# Nanobody mutants against SecB

The target is the preprotein translocase subunit SecB from Bacteroidales.

Target sequence: MEITLEKTIADKLDLRRVTNSSKKTLRKFNLRYEIRTIEGEPQRFVIYFKMDVYNTAAFKLKIEYAAIFKTSEDINMDFLTSHFTKINAPAIAYPYLRSYVSFICLNSGLEPAILPTINFIEFSKENFSEENN

Starting nanobody, numbered sequentially rather than by an antibody scheme: QVQLVETGGGLVQPGGSLRLSCTASGFTGNIIYMTWYRQAPGKQRELVAVILGFDDSANYTDSVRGRFTISRDNTKNMVYLQMNSLKPEDTAVYYCNVNGGSSWGQGTQVTVSS

The two are predicted to dock like this:
Amino acid sequence: MEITLEKTIADKLDLRRVTNSSKKTLRKFNLRYEIRTIEGEPQRFVIYFKMDVYNTAAFKLKIEYAAIFKTSEDINMDFLTSHFTKINAPAIAYPYLRSYVSFICLNSGLEPAILPTINFIEFSKENFSEENN
Amino acid sequence: QVQLVETGGGLVQPGGSLRLSCTASGFTGNIIYMTWYRQAPGKQRELVAVILGFDDSANYTDSVRGRFTISRDNTKNMVYLQMNSLKPEDTAVYYCNVNGGSSWGQGTQVTVSS
């Protein structure tokens, strides 16, 4: 089974400047994702990111970002519960989301948001609970 | 700490039906998928069904497709397995799971016998 990132889509984007002054800078970063299938497309799946980035001194950003993958074989139950969907696919797609957010901030007259690198092996433990070996 | 409680098992004749329920408590993450597994005596635990958290779409192992239906209550962290046209081969302890995690309940025994 091979997976290929085929396309990314910024499905929803809401960037707002913070107009209330605050002397205390608070940075919040929240990321989660879903696994989605596409009706009638047995060789495609979606990693759908939902991200909130908040800097109390500058901006609030909400983004929903779809990463569409093509598979070399039809998707089945074992694939949907595999490391391909939990770790590999989000790890391939996240750098694109990260770059997109930095680009949006820069081109909006804001300092580029420096989002963390993510170890998706560790991230999956928080979002998928530890797997039985 | 995630806790899983399975209910609804029992003794049934071939061709009968059962409805299993699972409650997940103590879970704080988003639900990406929920699953049912089963383990027959002397066998490894096997995946039976999966339901995706996004749209409740489902997939099944071939031996149960068309006979079993997985569903869930989005508001209560509950998953169900409707089992129809039961066969002796379906005899096992049934377990639910959230997101492929390492927490397991005690399971619920399903016995299909004439």
């Amino acid at each position: 089974m091979e997976i290929t990132l085929e396309k990314t889509i910024a499905d929803k984007l809401d960037l707002r400047r913070v107009t209330n002054s605050s002397k205390k800078t608070l940075r919040k970063f929240n990321l989660r994702y879903e696994i989605r299938t596409i009706e009638g497309e047995p060789q495609r799946f979606v990693i759908y990111f939902k991200m909130d980035v908040y800097n109390t001194a500058a901006f609030k950003l909400k983004i929903e970002y779809a990463a569409i993958f093509k598979t070399s074989e039809d998707i089945n139950m074992d694939f949907l519960t595999s490391h391909f969907t939990k770790i590999n696919a989000p790890a391939i797609a996240y750098p694109y989301l990260r770059s997109y957010v930095s680009f949006i901030c820069l081109n909006s007259g804001l300092e580029p948001a420096i989002l963390p690198t993510i170890n998706f092996i560790e991230f999956s433990k928080e979002n998928f609970s530890e797997e039985n070996n | 700490q995630v806790q899983l409680v399975e209910t609804g098992g029992g003794l049934v004749q071939p061709g009968g039906s059962l409805r299993l329920s699972c409650t997940a408590s103590g879970f704080t993450g988003n639900i990406i998928y929920m699953t049912w597994y089963r383990q027959a005596p002397g066998k490894q635990r096997e995946l039976v069904a999966v339901i995706l958290g996004f749209d409740d779409s489902a997939n099944y192992t071939d031996s149960v497709r068309g006979r079993f239906t997985i569903s869930r209550d989005n508001t209560k962290n509950m998953v169900y397995l409707q089992m129809n046209s039961l066969k002796p081969e379906d005899t096992a302890v049934y377990y639910c799971n959230v997101n492929g995690g390492s927490s397991w309940g005690q399971g619920t025994q399903v016995t299909v016998s004439s």

All structures and binding outcomes here are computer predictions, not measurements.

## Mutant 1

What is the binding verdict on p.Phe27Val? Favorable: predicted binding is stronger than for the starting design, and this mutant becomes the reference.

In the binder's CDR1, Phe27 has no lasting contact with the target, whereas Val27 rests against target Glu126. Its neighbor Thr28 gains hydrogen bonds to the backbone of target Glu126, Asn127 and Phe128. The smaller side chain probably lets the two loops lie together.

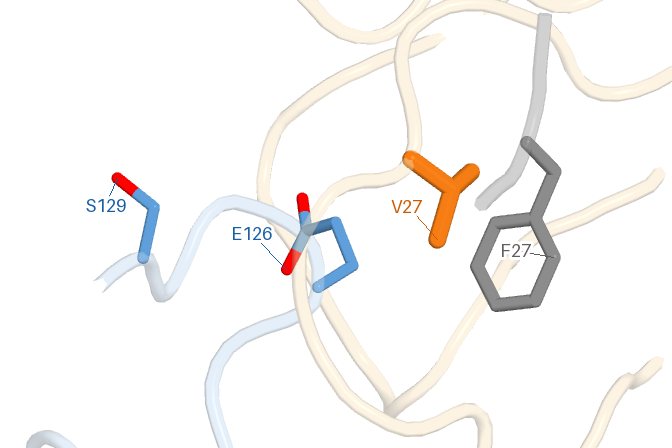
Close-up of p.Phe27Val with target Glu126 and Ser129, showing the old side chain in gray, the new one in orange and target residues in blue. These views use one predicted model apiece and draw its polar contacts as dashes; the description keeps to bonds found in a majority of the models.

## Mutant 2

How does p.Phe54Gly change affinity for the target? It probably raises it, by prediction, so the mutation joins Val27 in the reference.

Phe54, in CDR2, only grazes target Glu34, and glycine only grazes Glu34, Ile35 and Arg36. The gains come elsewhere: binder Asp55 meets target Arg36, and binder Val2 meets target Asn127. Trading a little-used ring for backbone flexibility may help the binder settle.

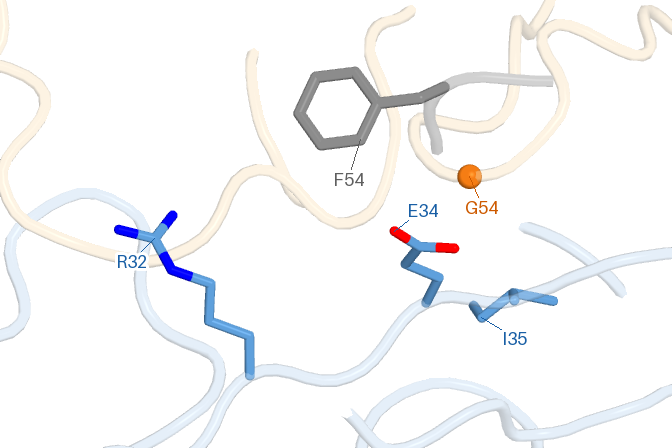
Position 54 in p.Phe54Gly, with target Arg32, Glu34 and Ile35.

## Mutant 3

Should p.Val27Gln + p.Asn30Ile be considered a downgrade from the reference? Yes, a large predicted downgrade, and neither mutation is kept.

Gln27 loses valine's contact with target Glu126. Also in CDR1, Ile30 gives up asparagine's hydrogen bond to the backbone of target Tyr33, instead touching target Arg32 and bonding through its own backbone to Asn127. Binder Thr28 loses its backbone bond with Glu126, and binder Val2 leaves Glu126 and Asn127. The pairing of the loops seems disrupted, though either mutation could be responsible.

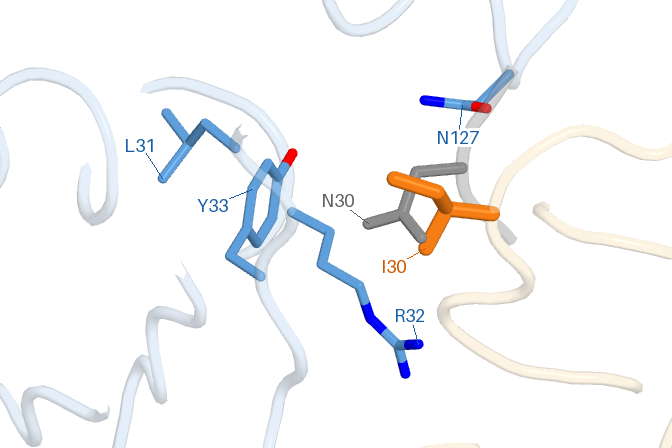
The p.Asn30Ile mutation beside target Leu31, Arg32, Tyr33 and Asn127.

## Mutant 4

Does p.Tyr33Phe hold on to the target more tightly? Seemingly not; its predicted grip stays similar, and the reference is unchanged.

The binder's Tyr33, in CDR1, lies against the helical target residues Thr81 and Lys86 and hydrogen-bonds to the Thr81 backbone. Phenylalanine keeps the packing without that bond, while binder Leu47 loses touch with Thr81. The ring appears to matter more than the hydroxyl.

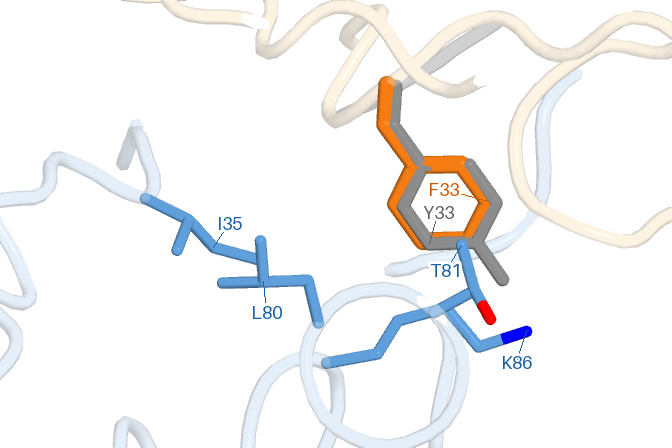
Close-up of p.Tyr33Phe with target Leu80, Thr81 and Lys86.

## Mutant 5

What is the binding verdict on p.Leu52Gln + p.Ser102Asp? Unfavorable: much weaker predicted binding, so the reference stands.

Leu52, in CDR2, nestles against target Ile35, Arg36 and Leu80, but polar glutamine merely brushes Glu34, Ile35 and Arg36. In CDR3, Asp102 loses serine's faint contact with target Glu126. Binder Val2, Tyr33 and Leu47 also shed contacts. Poorer hydrophobic packing and repulsion between the two acids are both plausible causes, and this pair cannot separate them.

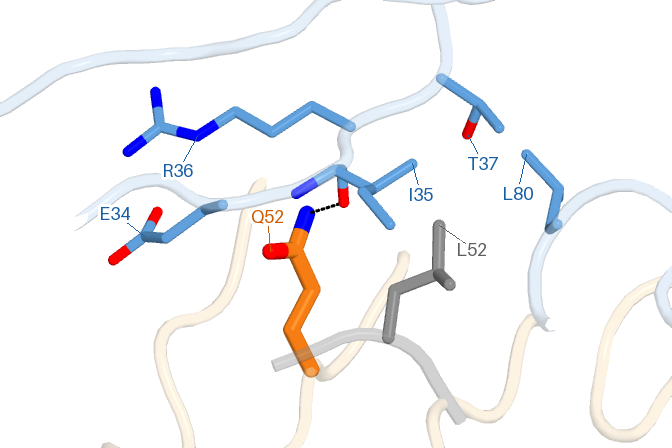
The p.Leu52Gln mutation among target Glu34, Ile35, Arg36, Thr37 and Leu80.

## Mutant 6

How does p.Gly29Ser + p.Tyr33Gln change affinity for the target? The prediction is that it lowers it sharply, and both mutations are dropped.

Gly29, in CDR1, forms backbone-to-backbone hydrogen bonds with target Glu126 and Phe128; serine makes no stable contact. Gln33 still touches target Thr81 but loses the hydrogen bond to it and the packing against Lys86. Binder Val27 and Asn99 also part from Glu126. Two regions suffer at once, so neither mutation can take the blame alone.

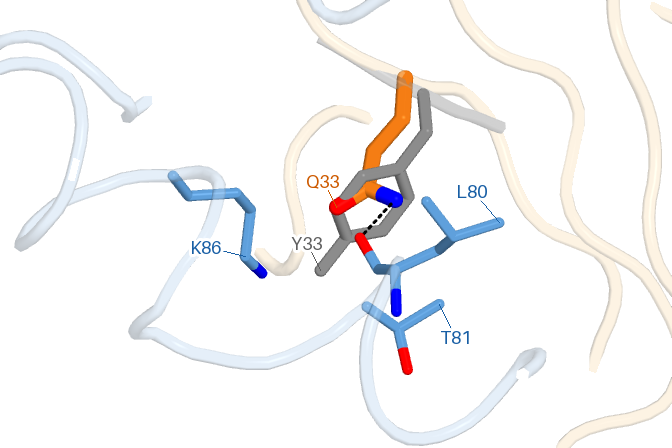
The p.Tyr33Gln mutation facing target Leu80, Thr81 and Lys86.

## Mutant 7

Is p.Tyr33His + p.Ser57Gly a downgrade from the reference? Yes, the prediction marks it down, and it is set aside.

His33 retains the contacts with target Thr81 and Lys86, without tyrosine's hydrogen bond, and binder Leu47 leaves Thr81. In CDR2, Gly57 lacks serine's hydrogen bond to target Thr37. Phe33 tolerates the same losses around Thr81, which casts suspicion on Gly57, although histidine's smaller, more polar ring could also contribute.

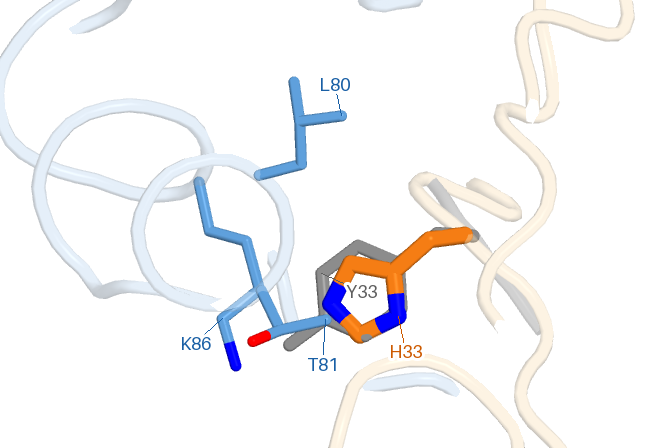
Close-up of p.Tyr33His with target Leu80, Thr81 and Lys86.

## Mutant 8

Does p.Asp55Ile hold on to the target more tightly? Seemingly not; its modelled grip loosens, so Asp55 stays.

This CDR2 aspartate lies against target Arg36 and hydrogen-bonds to the Thr37 backbone. Isoleucine keeps only the Arg36 contact. Farther away, target Glu126 gains a hydrogen bond from binder Ser103 but loses contact with binder Asn99. The likely cost is the missing bond to Thr37, perhaps along with the loss of a negative charge beside arginine.

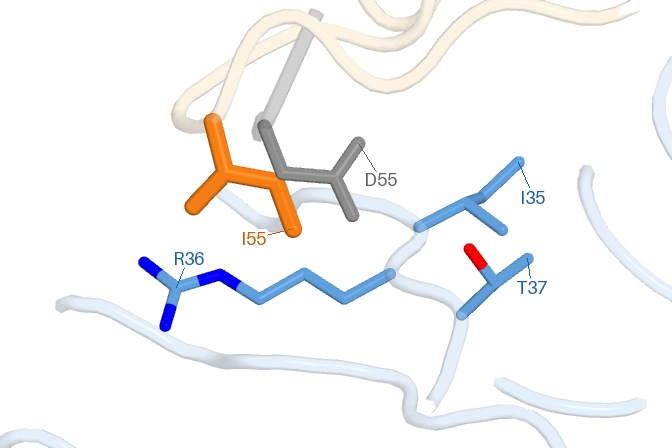
The p.Asp55Ile mutation next to target Ile35, Arg36 and Thr37.

## Mutant 9

What is the binding verdict on p.Asn99Arg? Unfavorable: binding is predicted to be far weaker, and the reference holds.

Asn99, in CDR3, bonds through its backbone to target Lys86, hydrogen-bonds to the Ser124 backbone and touches Glu126. The arginine mutant cannot be placed reliably on the target, so its contacts are unknown. A long, charged side chain may fit poorly where a compact amide serves.

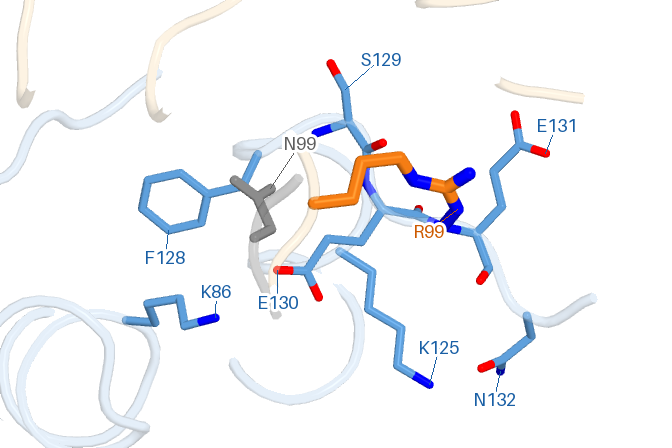
Close-up of p.Asn99Arg with target Lys86, Lys125 and Phe128 to Asn132.

## Mutant 10

How does p.Leu52Tyr change affinity for the target? Predicted affinity falls steeply, and Leu52 is retained.

Tyrosine still reaches target Ile35 and Leu80 but loses Arg36. Binder Val2 also leaves target Asn127, and binder Leu47 leaves Thr81. These scattered losses suggest that the ring does not fit leucine's space and shifts the whole binder.

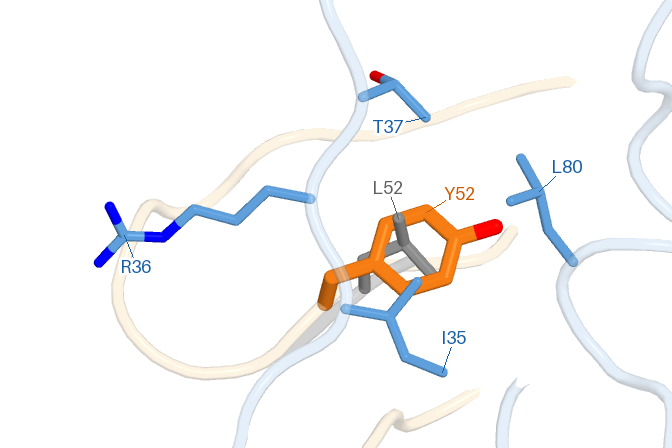
The p.Leu52Tyr mutation among target Ile35, Arg36, Thr37 and Leu80.

## Mutant 11

Should p.Val50Lys count as a downgrade from the reference? Yes, a severe one by prediction, and it goes no further.

Val50, in CDR2, sits against the helical target residues Met77 and Thr81. With lysine, no dependable bound arrangement emerges. Burying a long, charged side chain against this largely nonpolar patch is probably too costly.

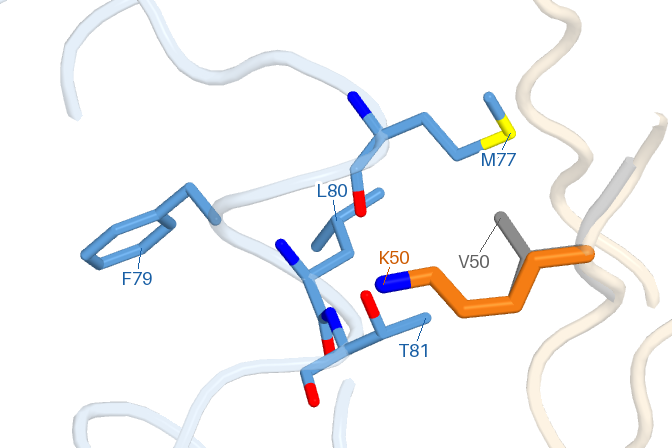
The p.Val50Lys mutant laid onto the reference's pose, with target Met77, Phe79, Leu80 and Thr81.

## Mutant 12

Does p.Gly29Tyr hold on to the target more tightly? Seemingly not; its computed grip loosens, and the reference keeps Gly29.

Tyrosine touches target Glu126 but forfeits glycine's backbone bonds with Glu126 and Phe128. Binder Val2 and Val27 lose their contacts with this loop too. Since the bonds also vanish in the Ser29 mutant, the close approach may require glycine's small size or unusual backbone freedom.

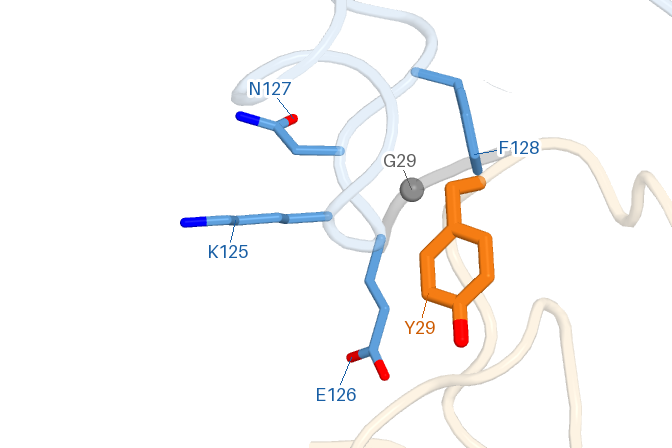
The p.Gly29Tyr mutation beside target Lys125, Glu126, Asn127 and Phe128.

## Mutant 13

What is the binding verdict on p.Leu52Ile? Unfavorable: much weaker predicted binding, leaving the reference as it is.

Leucine's fit against target Ile35, Arg36 and Leu80 gives way to an uncertain placement, so no new contacts can explain the drop. Isoleucine is just as large and similarly hydrophobic, but branches nearer the backbone. Taken with the glutamine and tyrosine mutants, this suggests a site that selects for leucine's shape.

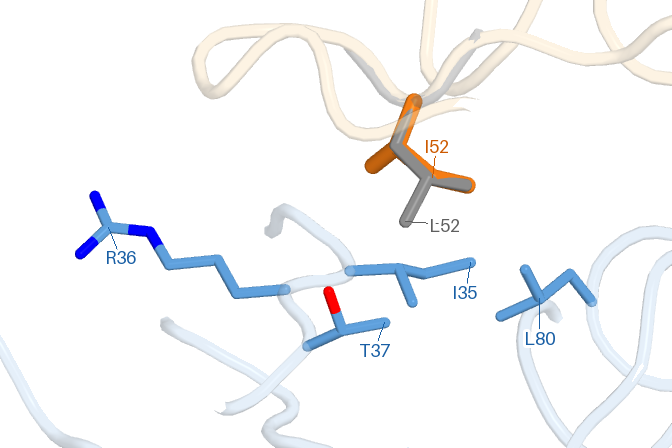
The p.Leu52Ile mutant laid onto the reference's pose, with target Ile35, Arg36, Thr37 and Leu80.

## Mutant 14

How does p.Asn99Glu change affinity for the target? It is expected to lower it greatly, so Asn99 remains.

Glutamate keeps the backbone bond to target Lys86, adds a salt bridge with it, and lies against Lys86 and Phe128. However, the Ser124 bond and Glu126 contact disappear, and binder Val2 and Val27 come away from the same target loop. Both charges fare badly here, which points to a need for asparagine's size and hydrogen bonding.

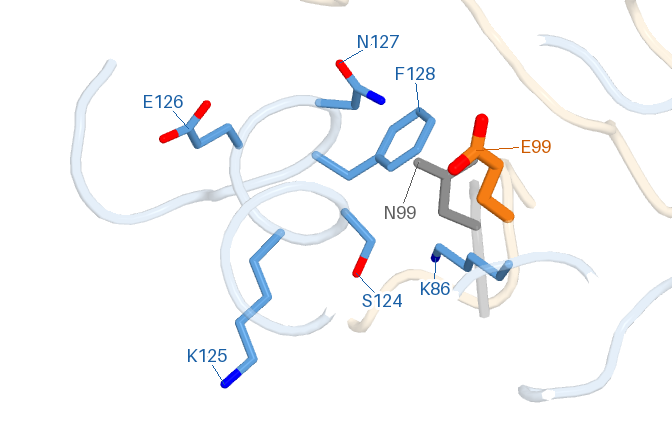
Close-up of p.Asn99Glu with target Lys86 and Ser124 to Phe128.

## Mutant 15

Is p.Ile32Leu + p.Ser103Tyr a downgrade from the reference? No, a predicted upgrade, and both mutations enter the reference.

In CDR1, Leu32 keeps isoleucine's contacts with target Tyr33 and Lys86 while exchanging Ile35 for Ser124. In CDR3, Ser103 only skims target Glu126, whereas Tyr103 lies against Glu126 and Asn127 and hydrogen-bonds to Asn127. Binder Asn30 also gains packing against target Tyr33. Fuller coverage of the target loop may explain the gain, but neither mutation is tested alone.

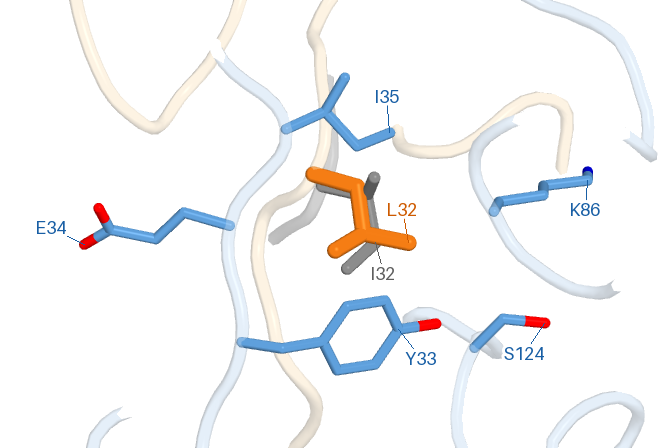
The p.Ile32Leu mutation among target Tyr33, Glu34, Ile35, Lys86 and Ser124.

## Mutant 16

Does p.Asn30Phe hold on to the target more tightly? Seemingly not; its predicted grip loosens, and the mutation is not adopted.

Phenylalanine keeps the contacts with target Arg32 and Tyr33 and adds Phe123, Asn127 and Phe128; binder Leu32, Asn99 and Tyr103 gain contacts as well. Yet the hydrogen bond to the target Tyr33 backbone goes, as it does with Ile30, and binder Val2 and Val27 leave Glu126, with Val2 also leaving Asn127. Extra packing apparently cannot replace these anchors.

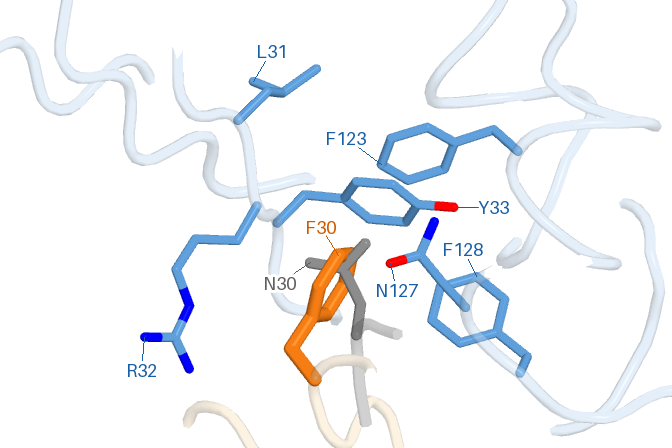
The p.Asn30Phe mutation among target Leu31, Arg32, Tyr33, Phe123, Asn127 and Phe128.

## What this target wants from a binder

The best design is mutant 15, carrying p.Phe27Val + p.Ile32Leu + p.Phe54Gly + p.Ser103Tyr. It is predicted to bind far better than the starting design, with a confidently modelled interface.

Its sequence: QVQLVETGGGLVQPGGSLRLSCTASGVTGNILYMTWYRQAPGKQRELVAVILGGDDSANYTDSVRGRFTISRDNTKNMVYLQMNSLKPEDTAVYYCNVNGGSYWGQGTQVTVSS

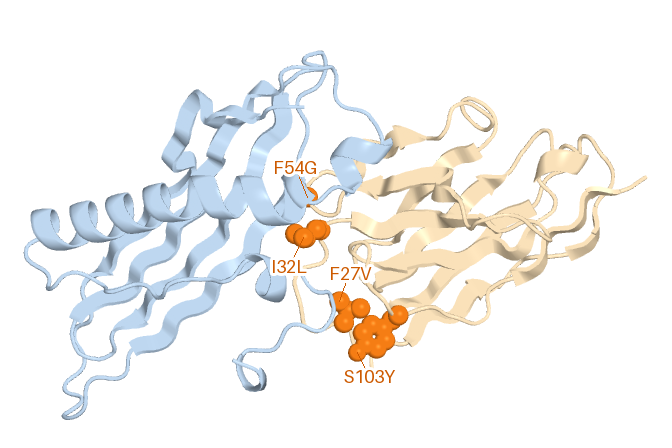
The whole final complex, with the target in pale blue, the binder in pale orange and side chains that differ from the start as orange spheres.

Along the target's Glu126 to Phe128 loop, the predictions favor close backbone pairing through binder Thr28 and Gly29, supported by Val2 and a compact Val27. They also favor Tyr103 here, in combination with Leu32. Small neutral amides suit binder positions 30 and 99, where they bond to the backbone of target Tyr33 and Ser124, respectively.

Against target Met77, Thr81 and Lys86, the predictions favor nonpolar Val50 and a tyrosine or phenylalanine at binder position 33. Around target Ile35 to Thr37, they favor leucine specifically at 52, glycine over phenylalanine at 54, and hydrogen bonding from Asp55 and possibly Ser57.

They disfavor lysine at 50, either charge at 99, a side chain at 29, any tested replacement of Leu52, and hydrophobic bulk that costs a hydrogen bond to the target's backbone at 30 or 55.